The binder, a nanobody, covers a patch of bacterial tRNA (cytidine(34)-2'-O)-methyltransferase made mostly of loops, bordered by helix and strand. Charged side chains lie there beside exposed backbone and a few nonpolar groups.

Target sequence: MNIDAPLLRLALYQPDIPQNVGAAIRLCACLDLGLDVIEPCGFPWDERKVRGAAMDYFDKLSPVRHSSWNTFRETYRDKGRVLLLTTQSDLSYSRMRFLPGDILLTGRESAGVPESVHDAADMRIGIPMAAGLRSLNVINAAAMVLGEALRQTRWNITPGSDKKQGSVLKAKDADP

Starting nanobody: EVQLVESGGGLVQAGGSLRLSCVASGISIESLSLAWYRQPPGNERDWVATIFKRRTYYADSVKGRFTVSRDNAKNTLYLQMNSLEPEDTATYYCWDERRQIWGQGTLVTVSS

Here is the predicted structure of the unmutated complex.
Amino acid sequence: MNIDAPLLRLALYQPDIPQNVGAAIRLCACLDLGLDVIEPCGFPWDERKVRGAAMDYFDKLSPVRHSSWNTFRETYRDKGRVLLLTTQSDLSYSRMRFLPGDILLTGRESAGVPESVHDAADMRIGIPMAAGLRSLNVINAAAMVLGEALRQTRWNITPGSDKKQGSVLKAKDADP
Amino acid sequence: EVQLVESGGGLVQAGGSLRLSCVASGISIESLSLAWYRQPPGNERDWVATIFKRRTYYADSVKGRFTVSRDNAKNTLYLQMNSLEPEDTATYYCWDERRQIWGQGTLVTVSS
Repeated sequence: MNIDAPLLRLALYQPDIPQNVGAAIRLCACLDLGLDVIEPCGFPWDERKVRGAAMDYFDKLSPVRHSSWNTFRETYRDKGRVLLLTTQSDLSYSRMRFLPGDILLTGRESAGVPESVHDAADMRIGIPMAAGLRSLNVINAAAMVLGEALRQTRWNITPGSDKKQGSVLKAKDADP
Repeated sequence: EVQLVESGGGLVQAGGSLRLSCVASGISIESLSLAWYRQPPGNERDWVATIFKRRTYYADSVKGRFTVSRDNAKNTLYLQMNSLEPEDTATYYCWDERRQIWGQGTLVTVSS
């Protein structure tokens, strides 16, 4: 791991579904990513409900909560690029150069993001889909994009050093 | 209508320095994510450096030797290349990632 590089982050714009927030907490905790939630959520924020969805991972990573889009923007104004994941973009994430500190922004499950958020994002990126299909679950889509971003910016697993420090986690070990 | 035009390439001896320029027209480069890529002869384009606002990012192969910067008043992106090696021989392109627009490229040849 490059300890000098800023963390990649996932930001959820006004999420509607607590289970997706729980999945995001697990994803970001397991992969050492930052997590932001931009309020208001489409459900009453109840720490018991979110903690239940995130299980043990809530104690490992609590999301940074922002009271508004504007507060989020001010927090990260001079930090990383905001990359909006949207079905409206023709730029495939696979053709994208990711940078340390990039912030992947996902929209509401039911409604995406307002036009003002589209216009304010530094980049808009998408996932190529099979013809005639709709969209992916928002956290599954985020995981695909963040996996590629990690491949480009962080997954520097040195073979000799890894054996002395322990084993790389296998995919089955990462499942609940 | 948006164009990126690179210049400043040429022949230079190993250990030398060169500064490339990329002049943009039809857009303001302020606050954009702009990058330099290079294409060695017979190979694919490789990422070299990116600038976003006040942050700069470099490929490991050039870190410490190359510096990317921009001059918003001149609408120009720069790549200062020091301690050049023959492996740096390539056509260098500037790239607007959001608009997916390449410049025409400028050739840099580093002789031993």

Residues are numbered sequentially along each chain, without an antibody numbering scheme. None of these binders has been made or assayed, and all structures and outcomes are computed.

## Design 1: F52H and E97T

Problem: The binder's Phe52, in CDR2, rests on target Gly80, Arg81 and Asp122. Its Glu97, in CDR3, forms a salt bridge with Arg81 and touches Met123. What do F52H and E97T do?

Solution: Predicted binding is weaker, and the start remains the running best. The pose shifts and CDR3 gains backbone hydrogen bonds, but His52 loses Asp122. Target Arg81 loses both its salt bridge and its hydrogen bond from binder Ser33, which may outweigh the gains.

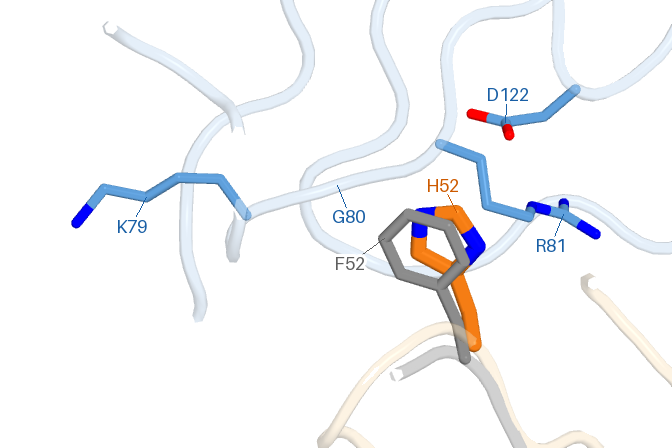
F52H near target Gly80, Arg81 and Asp122, with the old binder laid onto the new pose: old side chain gray, new orange, target blue. In every panel, a dashed line is a polar contact in that particular model; the text follows the consensus of the predictions, so the two can differ.

## Design 2: E97D

Problem: What if E97D shortens the binder's acid facing target Arg81 and Met123 by one carbon?

Solution: Predicted binding is stronger, making this the running best. Asp97 keeps both contacts in a shifted pose. Perhaps the shorter, less flexible acid seats CDR3 better.

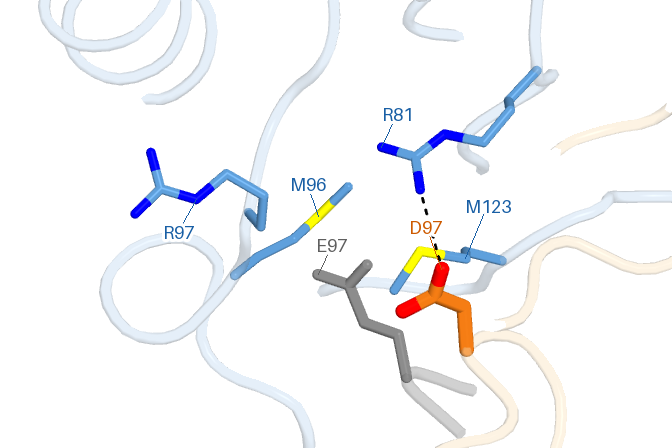
E97D near target Arg81 and Met123.

## Design 3: S33E, K53R, Y57S, R98Q

Problem: On the binder, Ser33 in CDR1 hydrogen-bonds to target Arg81, Lys53 bonds to Arg77's backbone, and Tyr57 lies against Leu99 and Pro100. Arg98 bonds to the backbone of Asp119 and Ala121. How do S33E, K53R, Y57S and R98Q fare?

Solution: Predicted binding is far weaker, with no reliable pose. Crowding at 33 or losing the ring at 57 could contribute, but the four swaps cannot be separated.

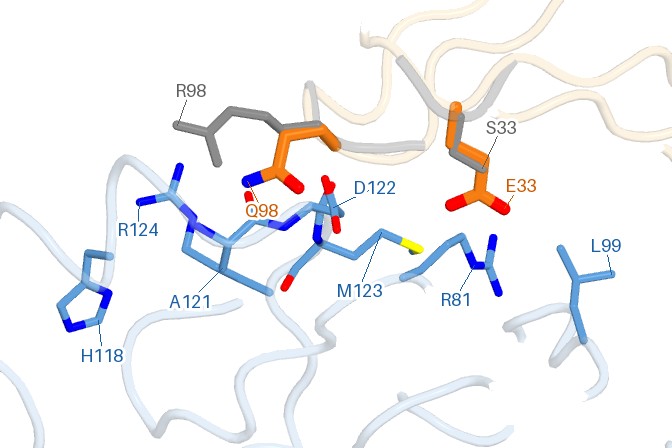
R98Q and S33E on the earlier pose, near target Arg81, Ala121 and Asp122.

## Design 4: S33Q

Problem: Glutamine can hydrogen-bond too. Can S33Q take over binder Ser33's bond to target Arg81?

Solution: This single swap leaves predicted binding much weaker and the placement uncertain. The spot probably has room only for a small side chain.

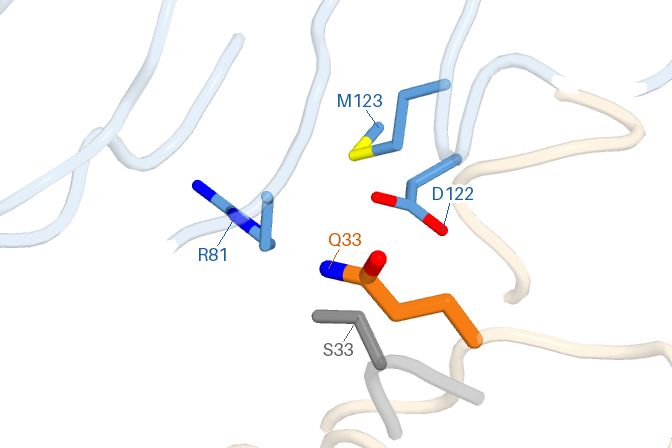
S33Q near target Arg81.

## Design 5: R55K and D97P

Problem: Binder Arg55, in CDR2, touches target Lys79 and bonds to its backbone, while Asp97 pairs with Arg81. What follows from R55K with D97P?

Solution: Much weaker binding is predicted, and no pose is dependable. Proline cannot form the salt bridge and constrains the loop, though lysine may share the blame.

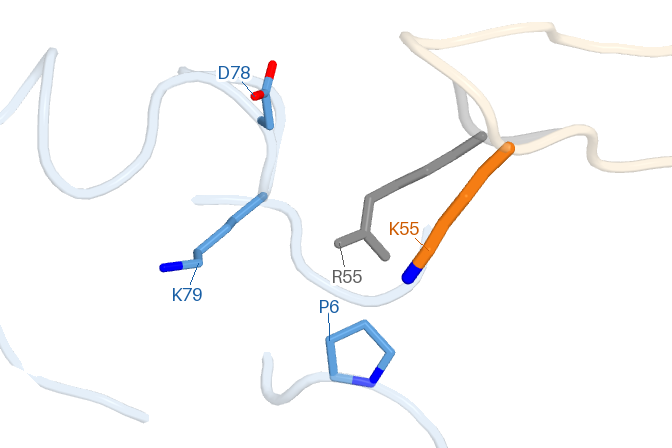
R55K near target Asp78 and Lys79.

## Design 6: S33E, F52H, K53H, Q100S

Problem: Binder Ser33 and Phe52 meet target Arg81, Lys53 reaches Arg77, and Gln100 in CDR3 touches Leu91. What about S33E, F52H, K53H and Q100S?

Solution: Predicted binding is far weaker, without a settled pose. Glutamate could pair with Arg81 in principle, but it is about as large as the glutamine in design 4, so size is one suspect.

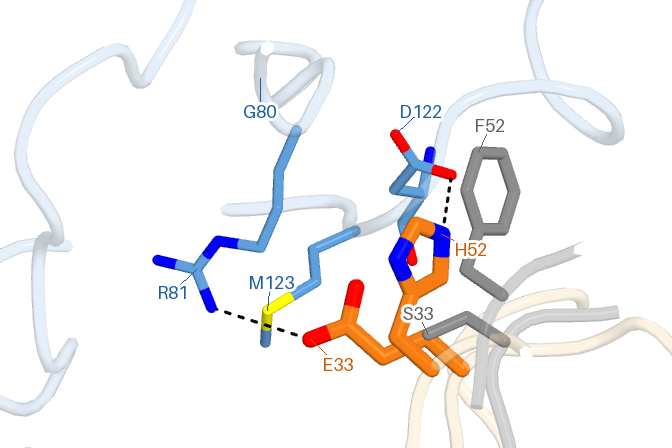
F52H and S33E near target Gly80, Arg81 and Asp122.

## Design 7: K53R and R98A

Problem: Binder Lys53 bonds to target Arg77's backbone. Binder Arg98 bonds to the backbone of Asp119 and Ala121 and touches Asp122, close to positive Arg124. What do K53R and R98A bring?

Solution: Binding is predicted to be stronger, and both swaps join the running best. In a shifted pose, Arg53 keeps the backbone bond and lies along Arg77, despite the like charges of Arg73 and Arg77. Ala98 only grazes the target. Added packing or relief from repulsion by Arg124 could explain the gain.

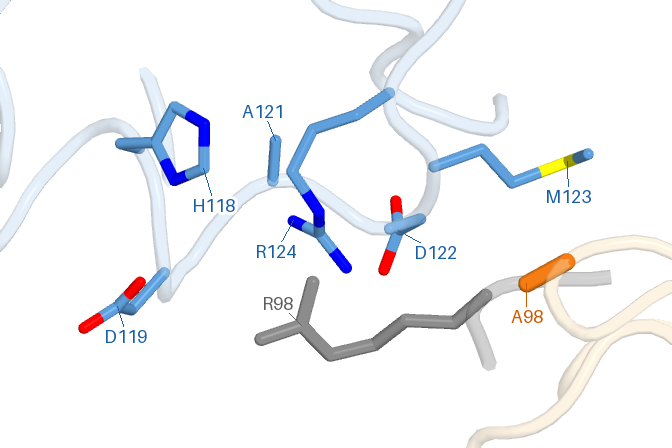
R98A near target Asp119, Ala121, Asp122 and Arg124.

## Design 8: R54E and Q100V

Problem: Binder Arg54, in CDR2, now only brushes target Asp78, and Gln100 rests on Leu91. How much do R54E and Q100V matter?

Solution: Predicted binding becomes far weaker, although binder Arg53 gains a salt bridge to Asp122. Glu54 has no lasting contact, and Val100 just skims Leu91. An acid near Asp78 may be repelled, but the contacts hardly explain so large a loss.

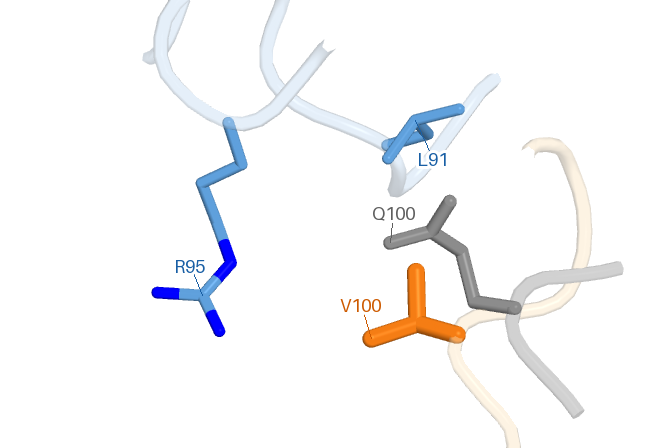
Q100V near target Leu91.

## Design 9: R53E and Q100A

Problem: Binder Arg53 contacts target Arg77 amid positive charge, and Gln100 touches Leu91. What happens with R53E and Q100A?

Solution: Predicted binding is about the same, so design 7 stays the running best. Glu53 lies against like-charged Asp78, and Ala100 loses steady contact. New backbone bonds from binder Ala98 to Asp122 and Arg124 may compensate.

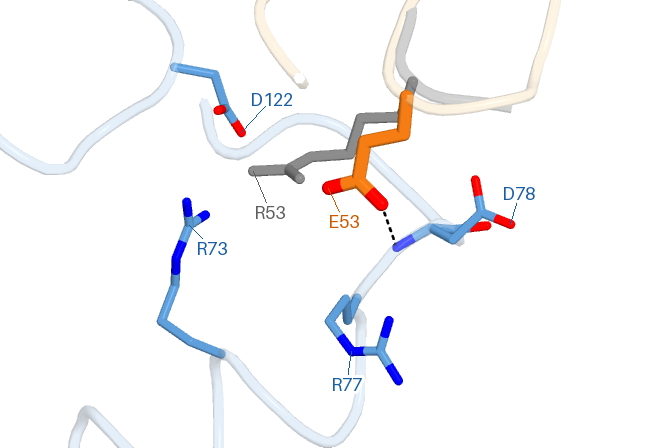
R53E near target Arg73, Arg77 and Asp78.

## Design 10: S33Q, R53Y, R55Y, Y57L

Problem: Binder Ser33 meets target Arg81, Arg53 meets Arg77, Arg55 contacts Asp78 and Lys79, and Tyr57 covers Leu99 and Pro100. Where do S33Q, R53Y, R55Y and Y57L lead?

Solution: They lead to far weaker predicted binding and no trustworthy pose. S33Q was damaging alone, so little can be inferred about the others.

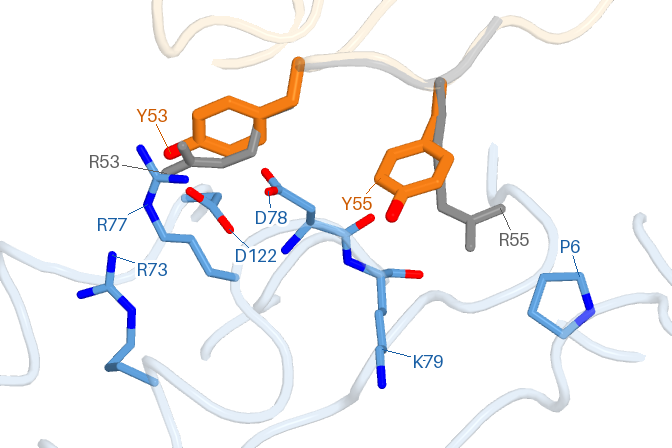
R53Y and R55Y on the earlier pose, near target Arg77, Asp78 and Lys79.

## Design 11: R53S and D97S

Problem: Binder Arg53 lies along target Arg77, and Asp97 pairs with Arg81. Can serines serve, through R53S and D97S?

Solution: Predicted binding is much weaker, and the binder cannot be placed reliably. Position 53 has already accepted a charge reversal, so removing the acid at 97 seems the likelier cause.

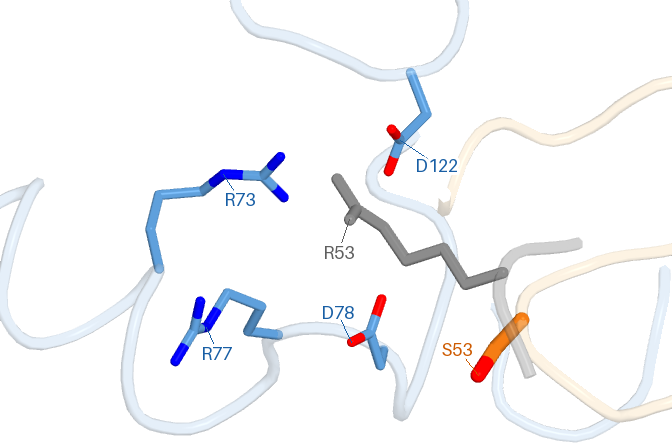
R53S near target Arg73, Arg77 and Asp78.

## Design 12: S33Y, R55E, Y57F, D97E

Problem: Binder Ser33 and Asp97 hold target Arg81, Arg55 bonds to Asp78's backbone, and Tyr57 covers Leu99 and Pro100. How do S33Y, R55E, Y57F and D97E fare?

Solution: The prediction is far weaker binding, with no clear pose. Plausible causes include bulk at 33, the loss of a hydrogen-bond donor at 55 and the undoing of E97D.

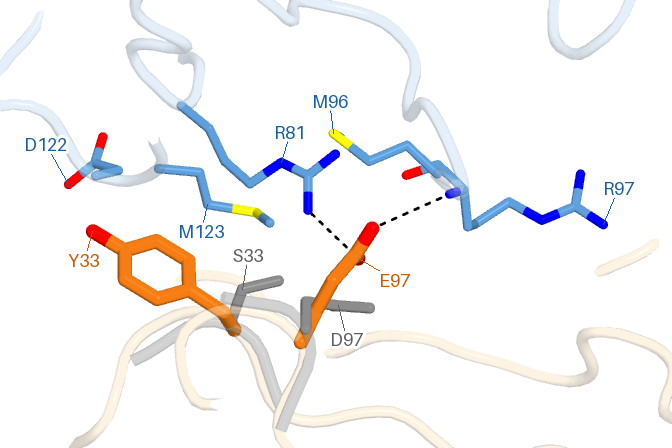
D97E and S33Y near target Arg81 and Met123.

## Design 13: R55Y and Y57M

Problem: Binder Arg55 contacts target Asp78 and Lys79, while Tyr57 lies on Leu99 and Pro100. What do R55Y and Y57M change?

Solution: Predicted binding is far weaker. Met57 keeps the same partners, but Tyr55 turns to Pro6 and the backbone of Pro100. Binder Arg53 trades its packing against Arg77 for a salt bridge to Asp122. CDR2's looser hold on the loop from Arg77 to Lys79 may be the cost.

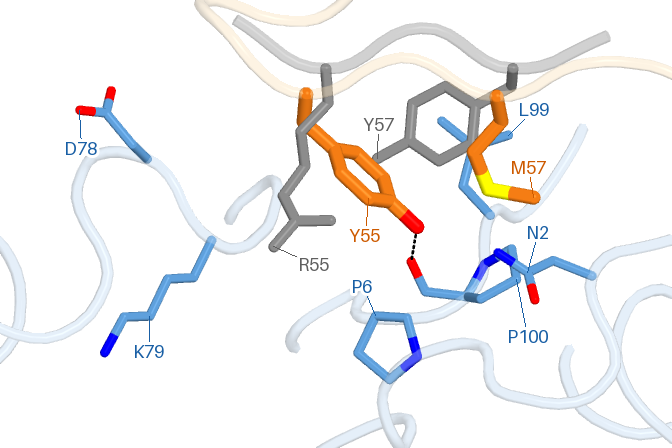
R55Y and Y57M near target Pro6, Lys79, Leu99 and Pro100.

## Design 14: F52L and D97N

Problem: Binder Phe52 covers target Gly80, Arg81 and Asp122, and Asp97 pairs with Arg81. Are F52L and D97N close enough substitutes?

Solution: Much weaker binding is predicted, and the pose is unresolved. Leucine lacks the flat ring and asparagine lacks the charge, and either might matter beside Arg81.

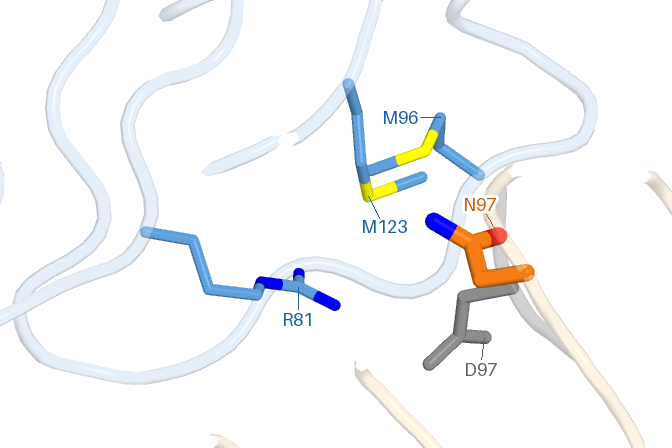
D97N on the earlier pose, near target Arg81 and Met123.

## Design 15: S31G, R54K, A98K, Q100V

Problem: Binder Ser31, in CDR1, has no lasting target contact. Arg54 brushes Asp78, Ala98 grazes Leu91, Asp122 and Met123, and Gln100 rests on Leu91. What do S31G, R54K, A98K and Q100V do?

Solution: Predicted binding is stronger, and all four enter the running best. The pose shifts, and Lys98 bonds to the backbone of Asp119 and Ala121 and touches Asp122, though Arg124 is near. Binder Ser33 and Trp47 add packing against Arg81 and Leu99, respectively. Gly31, Lys54 and Val100 touch little or nothing, so Lys98 is a plausible but unproven source of the gain.

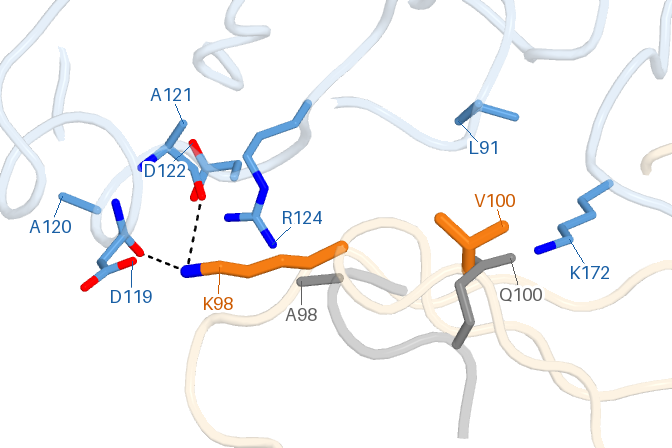
A98K and Q100V near target Leu91, Asp119, Ala121 and Asp122.

## Design 16: F52R and V100L

Problem: Binder Phe52 sits on target Gly80, Arg81 and Asp122, and Val100 skims Leu91. What comes of F52R with V100L?

Solution: Predicted binding is far weaker, with no convincing pose. Replacing the ring with a positive charge beside Arg81 is the likelier problem, although neither swap is tried alone.

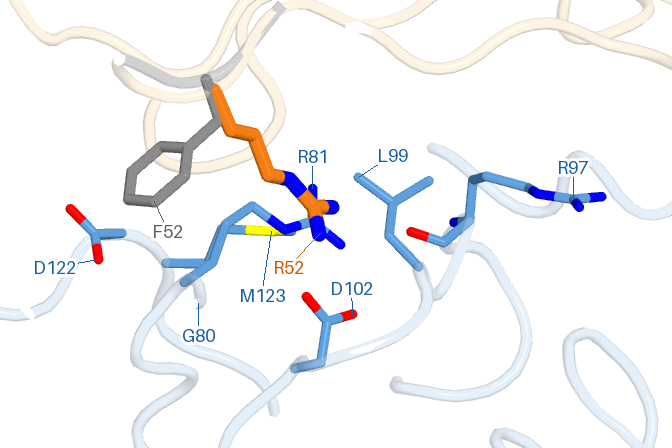
F52R on the earlier pose, near target Gly80, Arg81 and Asp122.

## Design 17: R53Y and Y57F

Problem: Binder Arg53 touches target Arg77 and Asp78 and bonds to Arg77's backbone. Tyr57 covers Leu99 and Pro100. How do R53Y and Y57F compare?

Solution: Predicted binding is essentially unchanged, and neither swap is kept. The pose shifts, but both rings retain their packing partners. Lost hydrogen bonds from binder positions 53 and 55 may be offset by reduced charge repulsion.

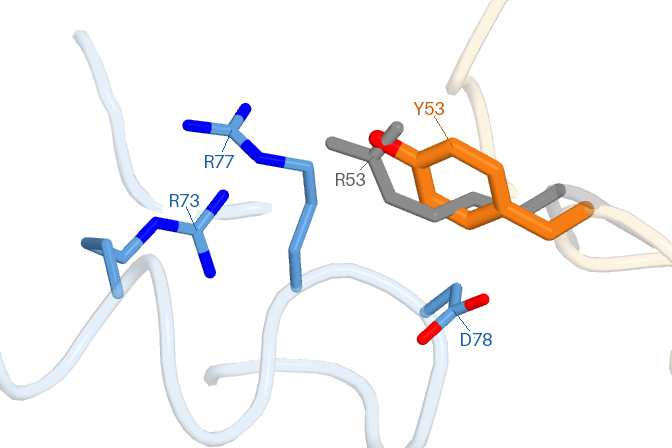
R53Y near target Arg73, Arg77 and Asp78.

## What the target wants

Design 15 is the overall best, with a confidently modelled interface and far stronger predicted binding than the start. Its net swaps are S31G, K53R, R54K, E97D, R98K and Q100V.

Final sequence: EVQLVESGGGLVQAGGSLRLSCVASGISIEGLSLAWYRQPPGNERDWVATIFRKRTYYADSVKGRFTVSRDNAKNTLYLQMNSLEPEDTATYYCWDDKRVIWGQGTLVTVSS

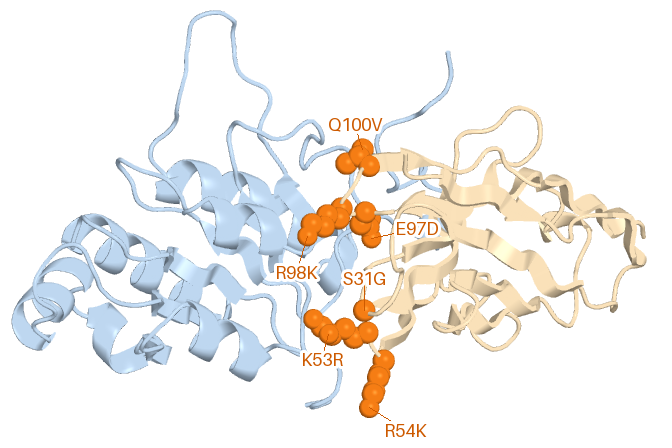
The final complex, with the target pale blue, the binder pale orange and side chains that differ from the start as orange spheres.

The predictions favor surrounding target Arg81 with three binder side chains: a small hydrogen-bonding serine at 33, a short acid at 97 and a phenyl ring at 52. Single swaps support the first two, while the ring's role is inferred from combinations.

They also favor binder Arg55 bonding to the backbone around target Asp78, and an aromatic residue at 57 covering Leu99 and Pro100, helped by framework Trp47 and Thr50. Lysine at binder position 98 suits the backbone of Asp119 and Ala121, though alanine is tolerated. Positions 53 and 100 appear more permissive.

The predictions argue against enlarging binder position 33, removing the charge at 97, replacing Phe52 or Arg55 and, less certainly, placing an acid at 54.